The target was the efflux RND transporter periplasmic adaptor subunit from Prosthecochloris.

Target sequence: MAVSFCLVLGACHGGGESLPSAAHDVVRAETDGVAEALQVVRPGGEDVIAVPSSAVFMRGQLEGLQVLGPDGAMSVRWVRTGSEMDGTVAVLSGLDAGEIVVVPYDPSLEEGDLVTPKQ

Starting minibinder sequence: MIEELIKKLEELGIAYNYDEESGILIVFLSEDLRLAVEENKRKGVGKFMVSFLYGKPSSEIDYDYGDVERPKKNISLEEALEIIKEYAQ

Structure prediction before any mutation:
Amino acid sequence: MAVSFCLVLGACHGGGESLPSAAHDVVRAETDGVAEALQVVRPGGEDVIAVPSSAVFMRGQLEGLQVLGPDGAMSVRWVRTGSEMDGTVAVLSGLDAGEIVVVPYDPSLEEGDLVTPKQ
Amino acid sequence: MIEELIKKLEELGIAYNYDEESGILIVFLSEDLRLAVEENKRKGVGKFMVSFLYGKPSSEIDYDYGDVERPKKNISLEEALEIIKEYAQ
Repeated sequence: MAVSFCLVLGACHGGGESLPSAAHDVVRAETDGVAEALQVVRPGGEDVIAVPSSAVFMRGQLEGLQVLGPDGAMSVRWVRTGSEMDGTVAVLSGLDAGEIVVVPYDPSLEEGDLVTPKQ
Repeated sequence: MIEELIKKLEELGIAYNYDEESGILIVFLSEDLRLAVEENKRKGVGKFMVSFLYGKPSSEIDYDYGDVERPKKNISLEEALEIIKEYAQ
């Protein structure tokens, strides 16, 4: 006698009508501005990735930027900086051209905040 | 917890510098590599962010590529220790 079994995956009764509609734990924030990291040629012919100097902050012995991902999520990125010229600073390591950084550094932002610039 | 990680580093004999003011732990893995480790305390997450810092602290480094990599986020204590053990000299 062969015994068949049905795997019963009853939909549980879905009686709970008010599903939690709470948003996930993402914090939304606004910042004064952003800048795109640009590959620029400085006087003297040096080709660098530059950001506004006010975007760079110090924490301990590290220099950092607040980088926005494609979804607007802020992540702190440690960088090495070079020379400052005309209100911009060269980023020697830690940043790619085209990446978006918060300007100026905004200490109210925390890792993972969804950030939109003010108009 | 950052304090527990520090205790593990001491047990392993791995050099580190912890700046209590900034909350940043620097782990010295080799002549050319440091980790920056921070605890993410938002909403009691208890996870770490780990960044690879290439180059010597007293001079610009000769490495032309990958001096600082994107951080690894949401790293558990165990994962941080695995990274540290993998790269320690």

All structures and changes in binding described here were computed, not measured.

## Variant 1: Asn40 to Ile

The Asn40 to Ile variant was predicted to bind more strongly than the starting sequence. On the binder's third strand, Asn40 had made no steady target contact, whereas Ile rested against target Glu111, probably using the nonpolar stem of that acidic side chain. Binder Arg42 lost its salt bridge to target Glu110. Ile40 entered the parent sequence, the best design so far.

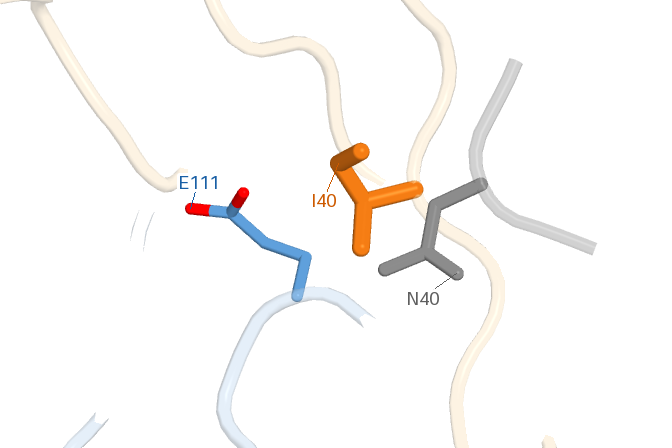
Asn40 to Ile beside target Glu111, with the old side chain gray, the new one orange and the target blue. Here and below, any dashes link polar atoms that lie close in one sampled model; the discussion ignores those that don't recur across predictions.

## Variant 2: Ala36 to Ser, Asp62 to Gln

Together, Ala36 to Ser and Asp62 to Gln lowered predicted affinity. Strand position 36 still only grazed target Leu62 and Trp78, while binder loop position 62 traded a faint contact with target Ser93 for one with Leu92. Binder Glu38 lost its hold on target Trp78, a possible cost. Neither edit was kept.

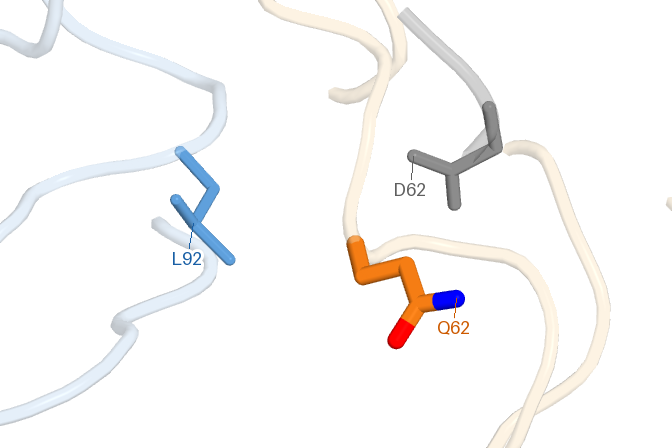
Asp62 to Gln near target Leu92, with the old binder overlaid on the new pose.

## Variant 3: Ser22 to Ala, Asp62 to Leu

With Ser22 to Ala and Asp62 to Leu, the modelled binder bound more tightly than the parent sequence. Loop residue Ala22 leaned on target Arg59 as Ser had, and binder Leu62 brushed target Gln61 instead of Ser93. Binder Tyr65 gained contact with target Arg80, and binder Arg42 hydrogen-bonded to the backbone of target Asp25. Both edits were carried forward, their contributions unresolved.

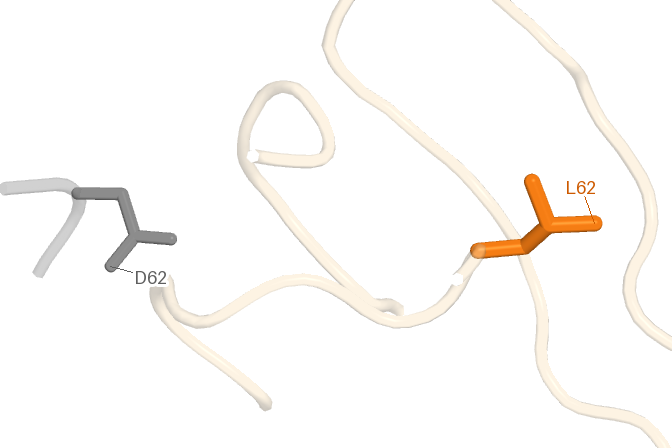
Asp62 to Leu, with the old binder overlaid on the new pose and no target residue close enough to draw.

## Variant 4: Ile40 to Met, Leu62 to Gln

For predicted binding, Ile40 to Met with Leu62 to Gln was strongly detrimental. Met40 only skimmed target Glu111, and binder Gln62 lost the light touch on target Gln61. Flexible Met may have fitted less snugly than branched Ile, though either edit could have been responsible. Both were discarded.

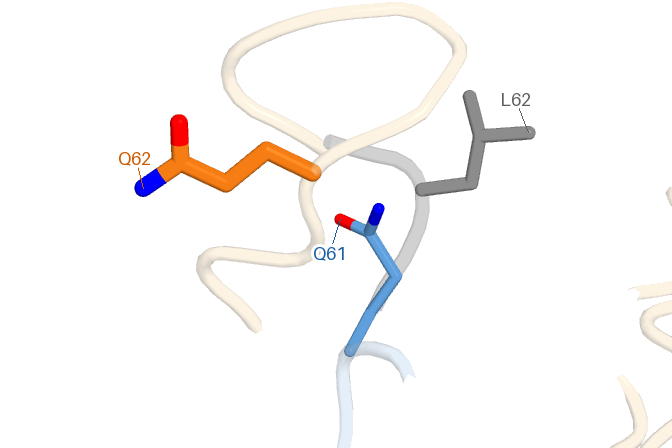
Leu62 to Gln near target Gln61, with the old binder overlaid on the new pose.

## Variant 5: Ile24 to Pro

The Ile24 to Pro variant was expected to bind far more weakly than the parent sequence. Pro touched the same target residues as Ile (Arg59, Leu62 and Trp78), although binder Ala22 lost contact with Arg59. Proline lacks a backbone NH and restricts backbone geometry, so it probably disturbed the binder's second strand. Ile24 stayed.

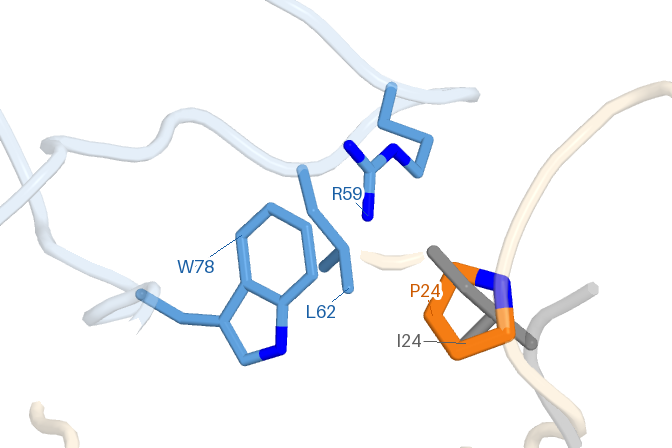
Ile24 to Pro with target Arg59, Leu62 and Trp78.

## Variant 6: Asp64 to Ser

Asp64 to Ser left computed affinity about unchanged. On the binder's fifth strand, Asp had only just reached target Arg80, and Ser made no steady contact. The negative charge apparently contributed little at this distance. The edit was not adopted.

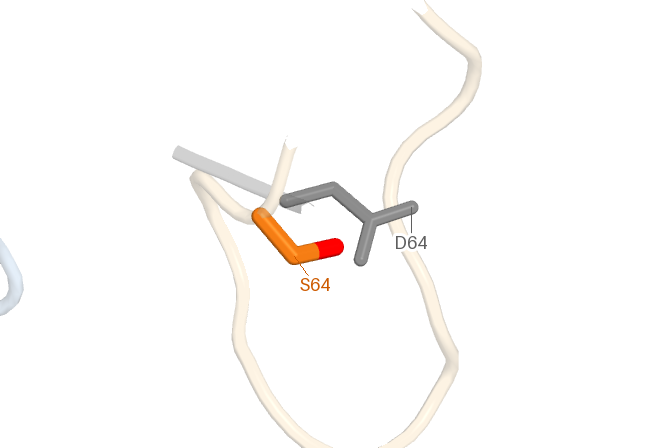
Asp64 to Ser, with the old binder overlaid on the new pose and no target residue within drawing range.

## Variant 7: Ser51 to Ala, Asp67 to Asn

The variant carrying Ser51 to Ala and Asp67 to Asn bound about as tightly as the parent sequence in the prediction. Before and after, these strand positions lightly touched target Trp78 and Ser93, respectively. Binder Glu38 lost its Trp78 contacts, so that loss need not be costly, while binder Tyr65 gained a hydrogen bond to the backbone of target Glu63. Neither edit was retained.

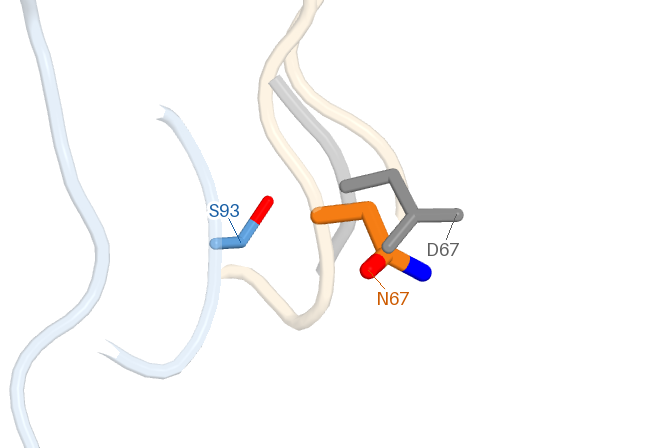
Asp67 to Asn beside target Ser93.

## Variant 8: Ala22 to Thr

Ala22 to Thr was detrimental to predicted binding. Thr lay against target Arg59 just as Ala had, and other binder residues even gained contacts, so the contacts did not explain the decline. A larger, branched side chain may have suited this loop poorly. Ala22 remained.

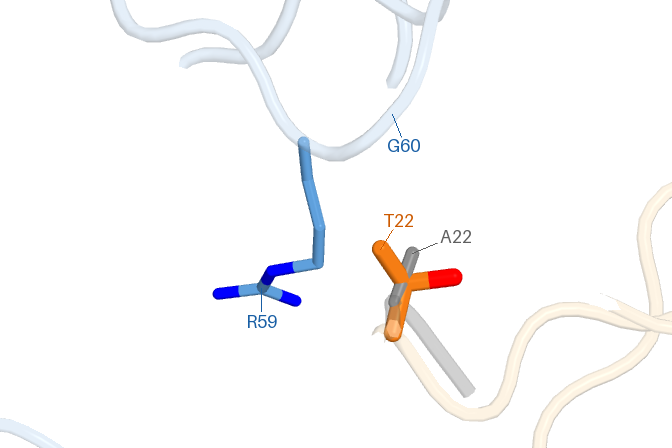
Ala22 to Thr beside target Arg59 and Gly60.

## Variant 9: Glu38 to Asp, Ile40 to Met

Combining Glu38 to Asp with Ile40 to Met was predicted to give much weaker binding. The shorter Asp38 kept the salt bridge to target Arg59 but no longer hydrogen-bonded to or lay against Trp78. Met40 lost contact with target Glu111. Either third-strand edit could have mattered, although Met40 had now accompanied a large drop twice. Both were rejected.

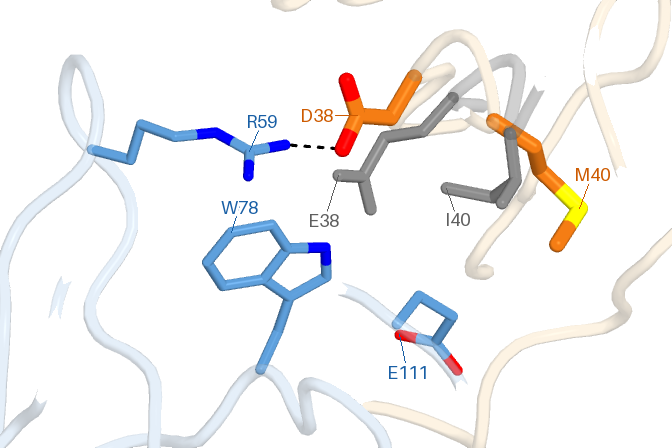
Glu38 to Asp and Ile40 to Met with target Arg59, Trp78 and Glu111.

## Variant 10: Ile40 to Phe, Lys43 to Glu

Ile40 to Phe and Lys43 to Glu jointly reduced modelled affinity. Phe preserved the contact with target Glu111, but loop residue Glu43 hardly reached target Asp25, where Lys had rested. Binder Arg42 also lost its hydrogen bond to the Asp25 backbone. Repulsion between the acids was plausible, though Phe could not be cleared. The parent sequence stood.

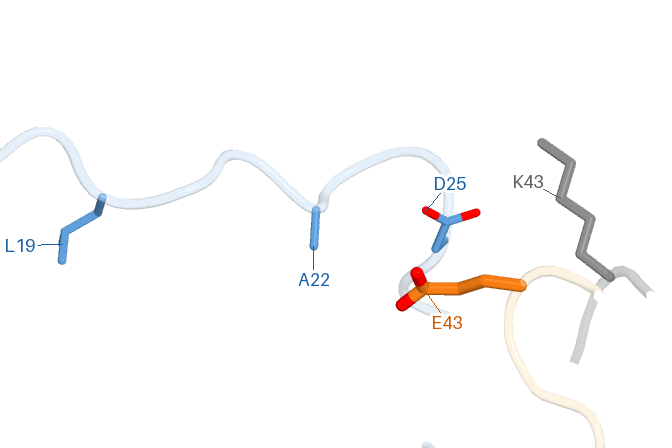
Lys43 to Glu with target Leu19, Ala22 and Asp25.

## Variant 11: Tyr65 to Phe

The Tyr65 to Phe variant was computed to bind about as tightly as the parent sequence. This fifth-strand ring stayed against target Arg80, adding a backbone hydrogen bond to it and contact with Val79, while binder Val68 lost touch with target Trp78 and Val79. The hydroxyl seemed dispensable here, but Tyr65 was kept.

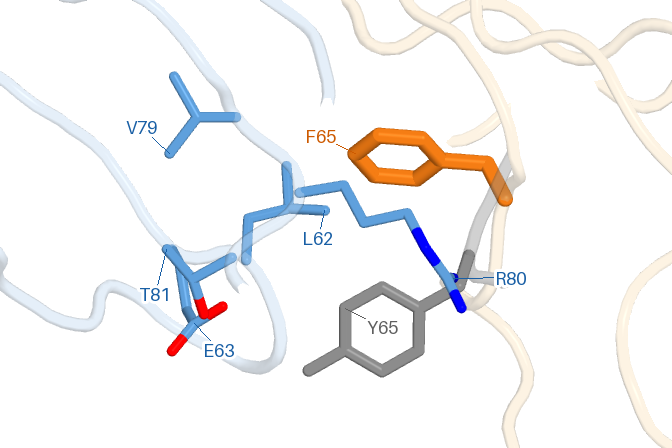
Tyr65 to Phe with target Leu62, Glu63, Val79, Arg80 and Thr81.

## Variant 12: Tyr63 to Phe, Gly66 to Thr

For predicted binding, Tyr63 to Phe with Gly66 to Thr was highly beneficial. Tyr63 had leaned on target Leu62, whereas Phe63 made a backbone hydrogen bond to target Gln61. Thr66, like Gly, only grazed target Arg80 and Ser93. Binder Leu53 gained contact with target Leu62, and binder Tyr65 with target Val79 and the Glu63 backbone, although binder Glu38 lost its salt bridge to target Arg59.

Thr favors strands much more than Gly does and may have steadied the fifth strand, but neither edit was tested alone. Both joined the parent sequence.

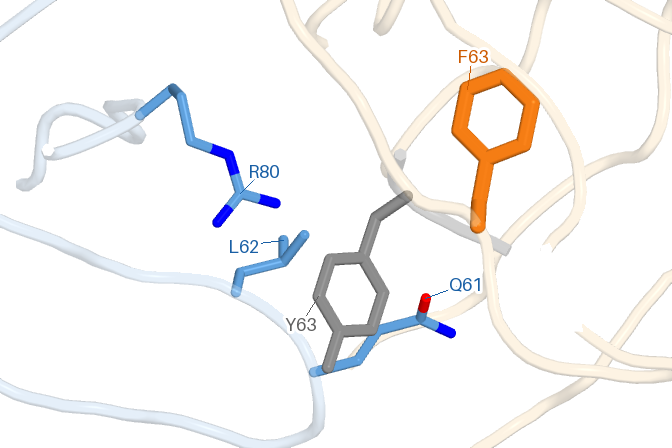
Tyr63 to Phe with target Gln61, Leu62 and Arg80.

## Variant 13: Asp67 to Gln

The Asp67 to Gln variant showed predicted binding on par with the parent sequence. Gln brushed target Ser93 just as Asp had. As with the earlier Asn, this suggested that the position did not need its charge. Asp67 stayed.

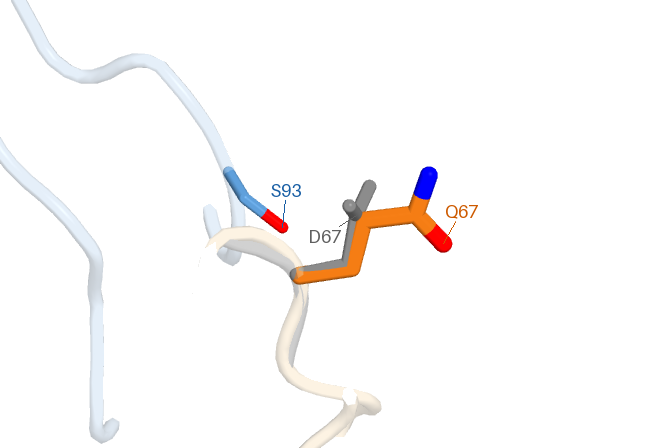
Asp67 to Gln beside target Ser93.

## Variant 14: Arg70 to Gln

Arg70 to Gln made little difference to expected affinity. This loop Arg had formed salt bridges with target Asp96 and Glu99 while lying against the like-charged Arg77. Gln still touched Arg77 and hydrogen-bonded to Asp96, so relief from repulsion may have offset the lost attraction. The edit was set aside.

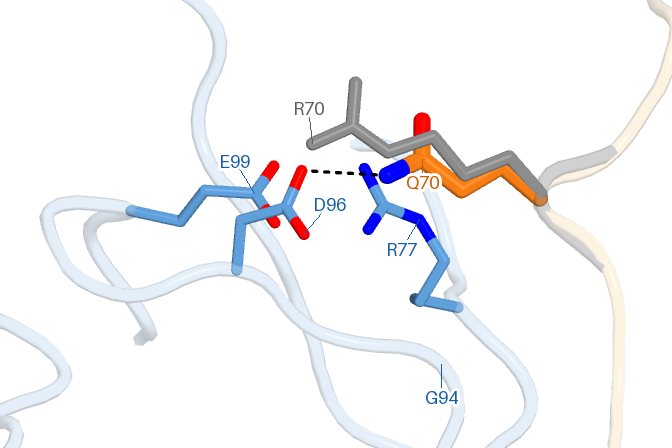
Arg70 to Gln with target Arg77, Gly94, Asp96 and Glu99, the old binder overlaid on the new pose.

## Variant 15: Ile40 to Leu, Ile61 to Arg

With Ile40 to Leu and Ile61 to Arg, the modelled binder bound far less tightly than the parent sequence. Leu40 made only glancing contact with target Glu111. Loop residue Ile61 had skimmed target Gln61, whereas Arg brought a positive charge near target Arg80. Binder Leu53 also lost contact with target Leu62. Looser packing, repulsion or both could have been responsible, and neither edit was kept.

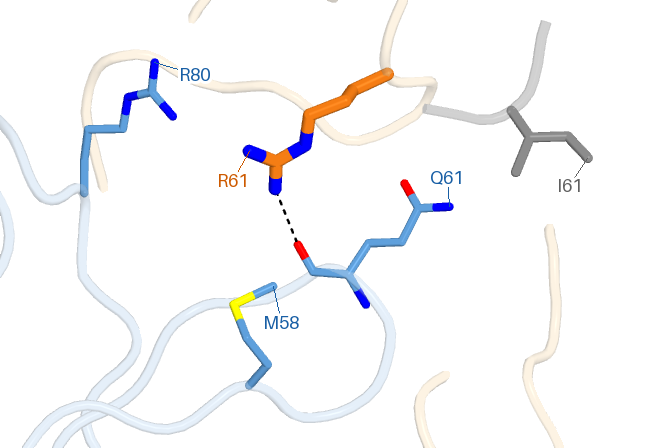
Ile61 to Arg with target Met58, Gln61 and Arg80, the old binder overlaid on the new pose.

## Variant 16: Arg70 to Lys

Arg70 to Lys was neutral for predicted binding. Lys reproduced both the salt bridges to target Asp96 and Glu99 and the close approach to Arg77, as suited a charge-preserving edit. Binder Lys43 lost contact with target Asp25 without evident cost. Arg70 remained.

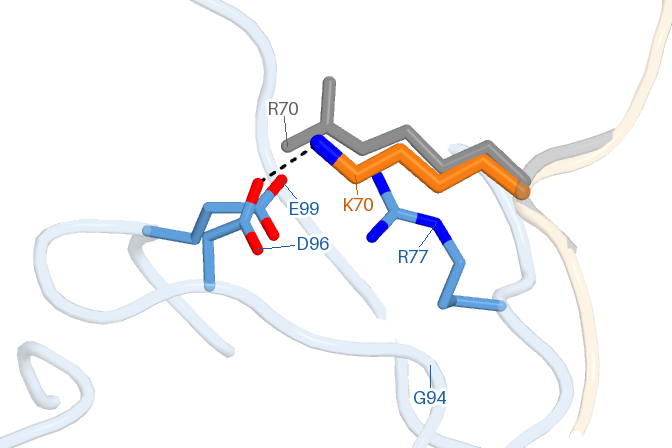
Arg70 to Lys with target Arg77, Gly94, Asp96 and Glu99.

## What the predictions favored

The best design was variant 12, carrying Ser22 to Ala, Asn40 to Ile, Asp62 to Leu, Tyr63 to Phe and Gly66 to Thr. It was predicted to bind far better than the start, with a confidently modelled interface.

Final sequence: MIEELIKKLEELGIAYNYDEEAGILIVFLSEDLRLAVEEIKRKGVGKFMVSFLYGKPSSEILFDYTDVERPKKNISLEEALEIIKEYAQ

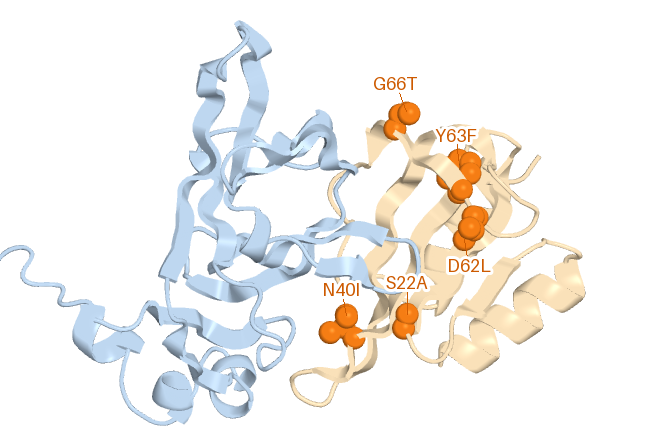
The final complex, with the target pale blue, the binder pale orange and side chains differing from the start as orange spheres.

The predictions favored nonpolar binder side chains around target Arg59, Leu62 and Trp78: small Ala22, Ile24 and Leu53, with Glu38 hydrogen-bonding to Trp78. Against target Glu111 they favored Ile40, accompanied by binder Met49 and Arg42. Binder Phe63, Tyr65 and Val68 made backbone hydrogen bonds to target Gln61, Arg80 and Ser93, respectively. Either Tyr or Phe served at binder position 65, while Phe63 with Thr66, and Leu62 with Ala22, were supported only as pairs. Binder positions 64, 67 and 70 tolerated the polar replacements tried.

The predictions argued against Pro24 and Thr22 in the binder. Less certainly, because these came with other edits, they disfavored replacing Ile40, shortening Glu38, putting Gln at binder position 62, and placing an acid beside target Asp25 or a positive charge beside target Arg80.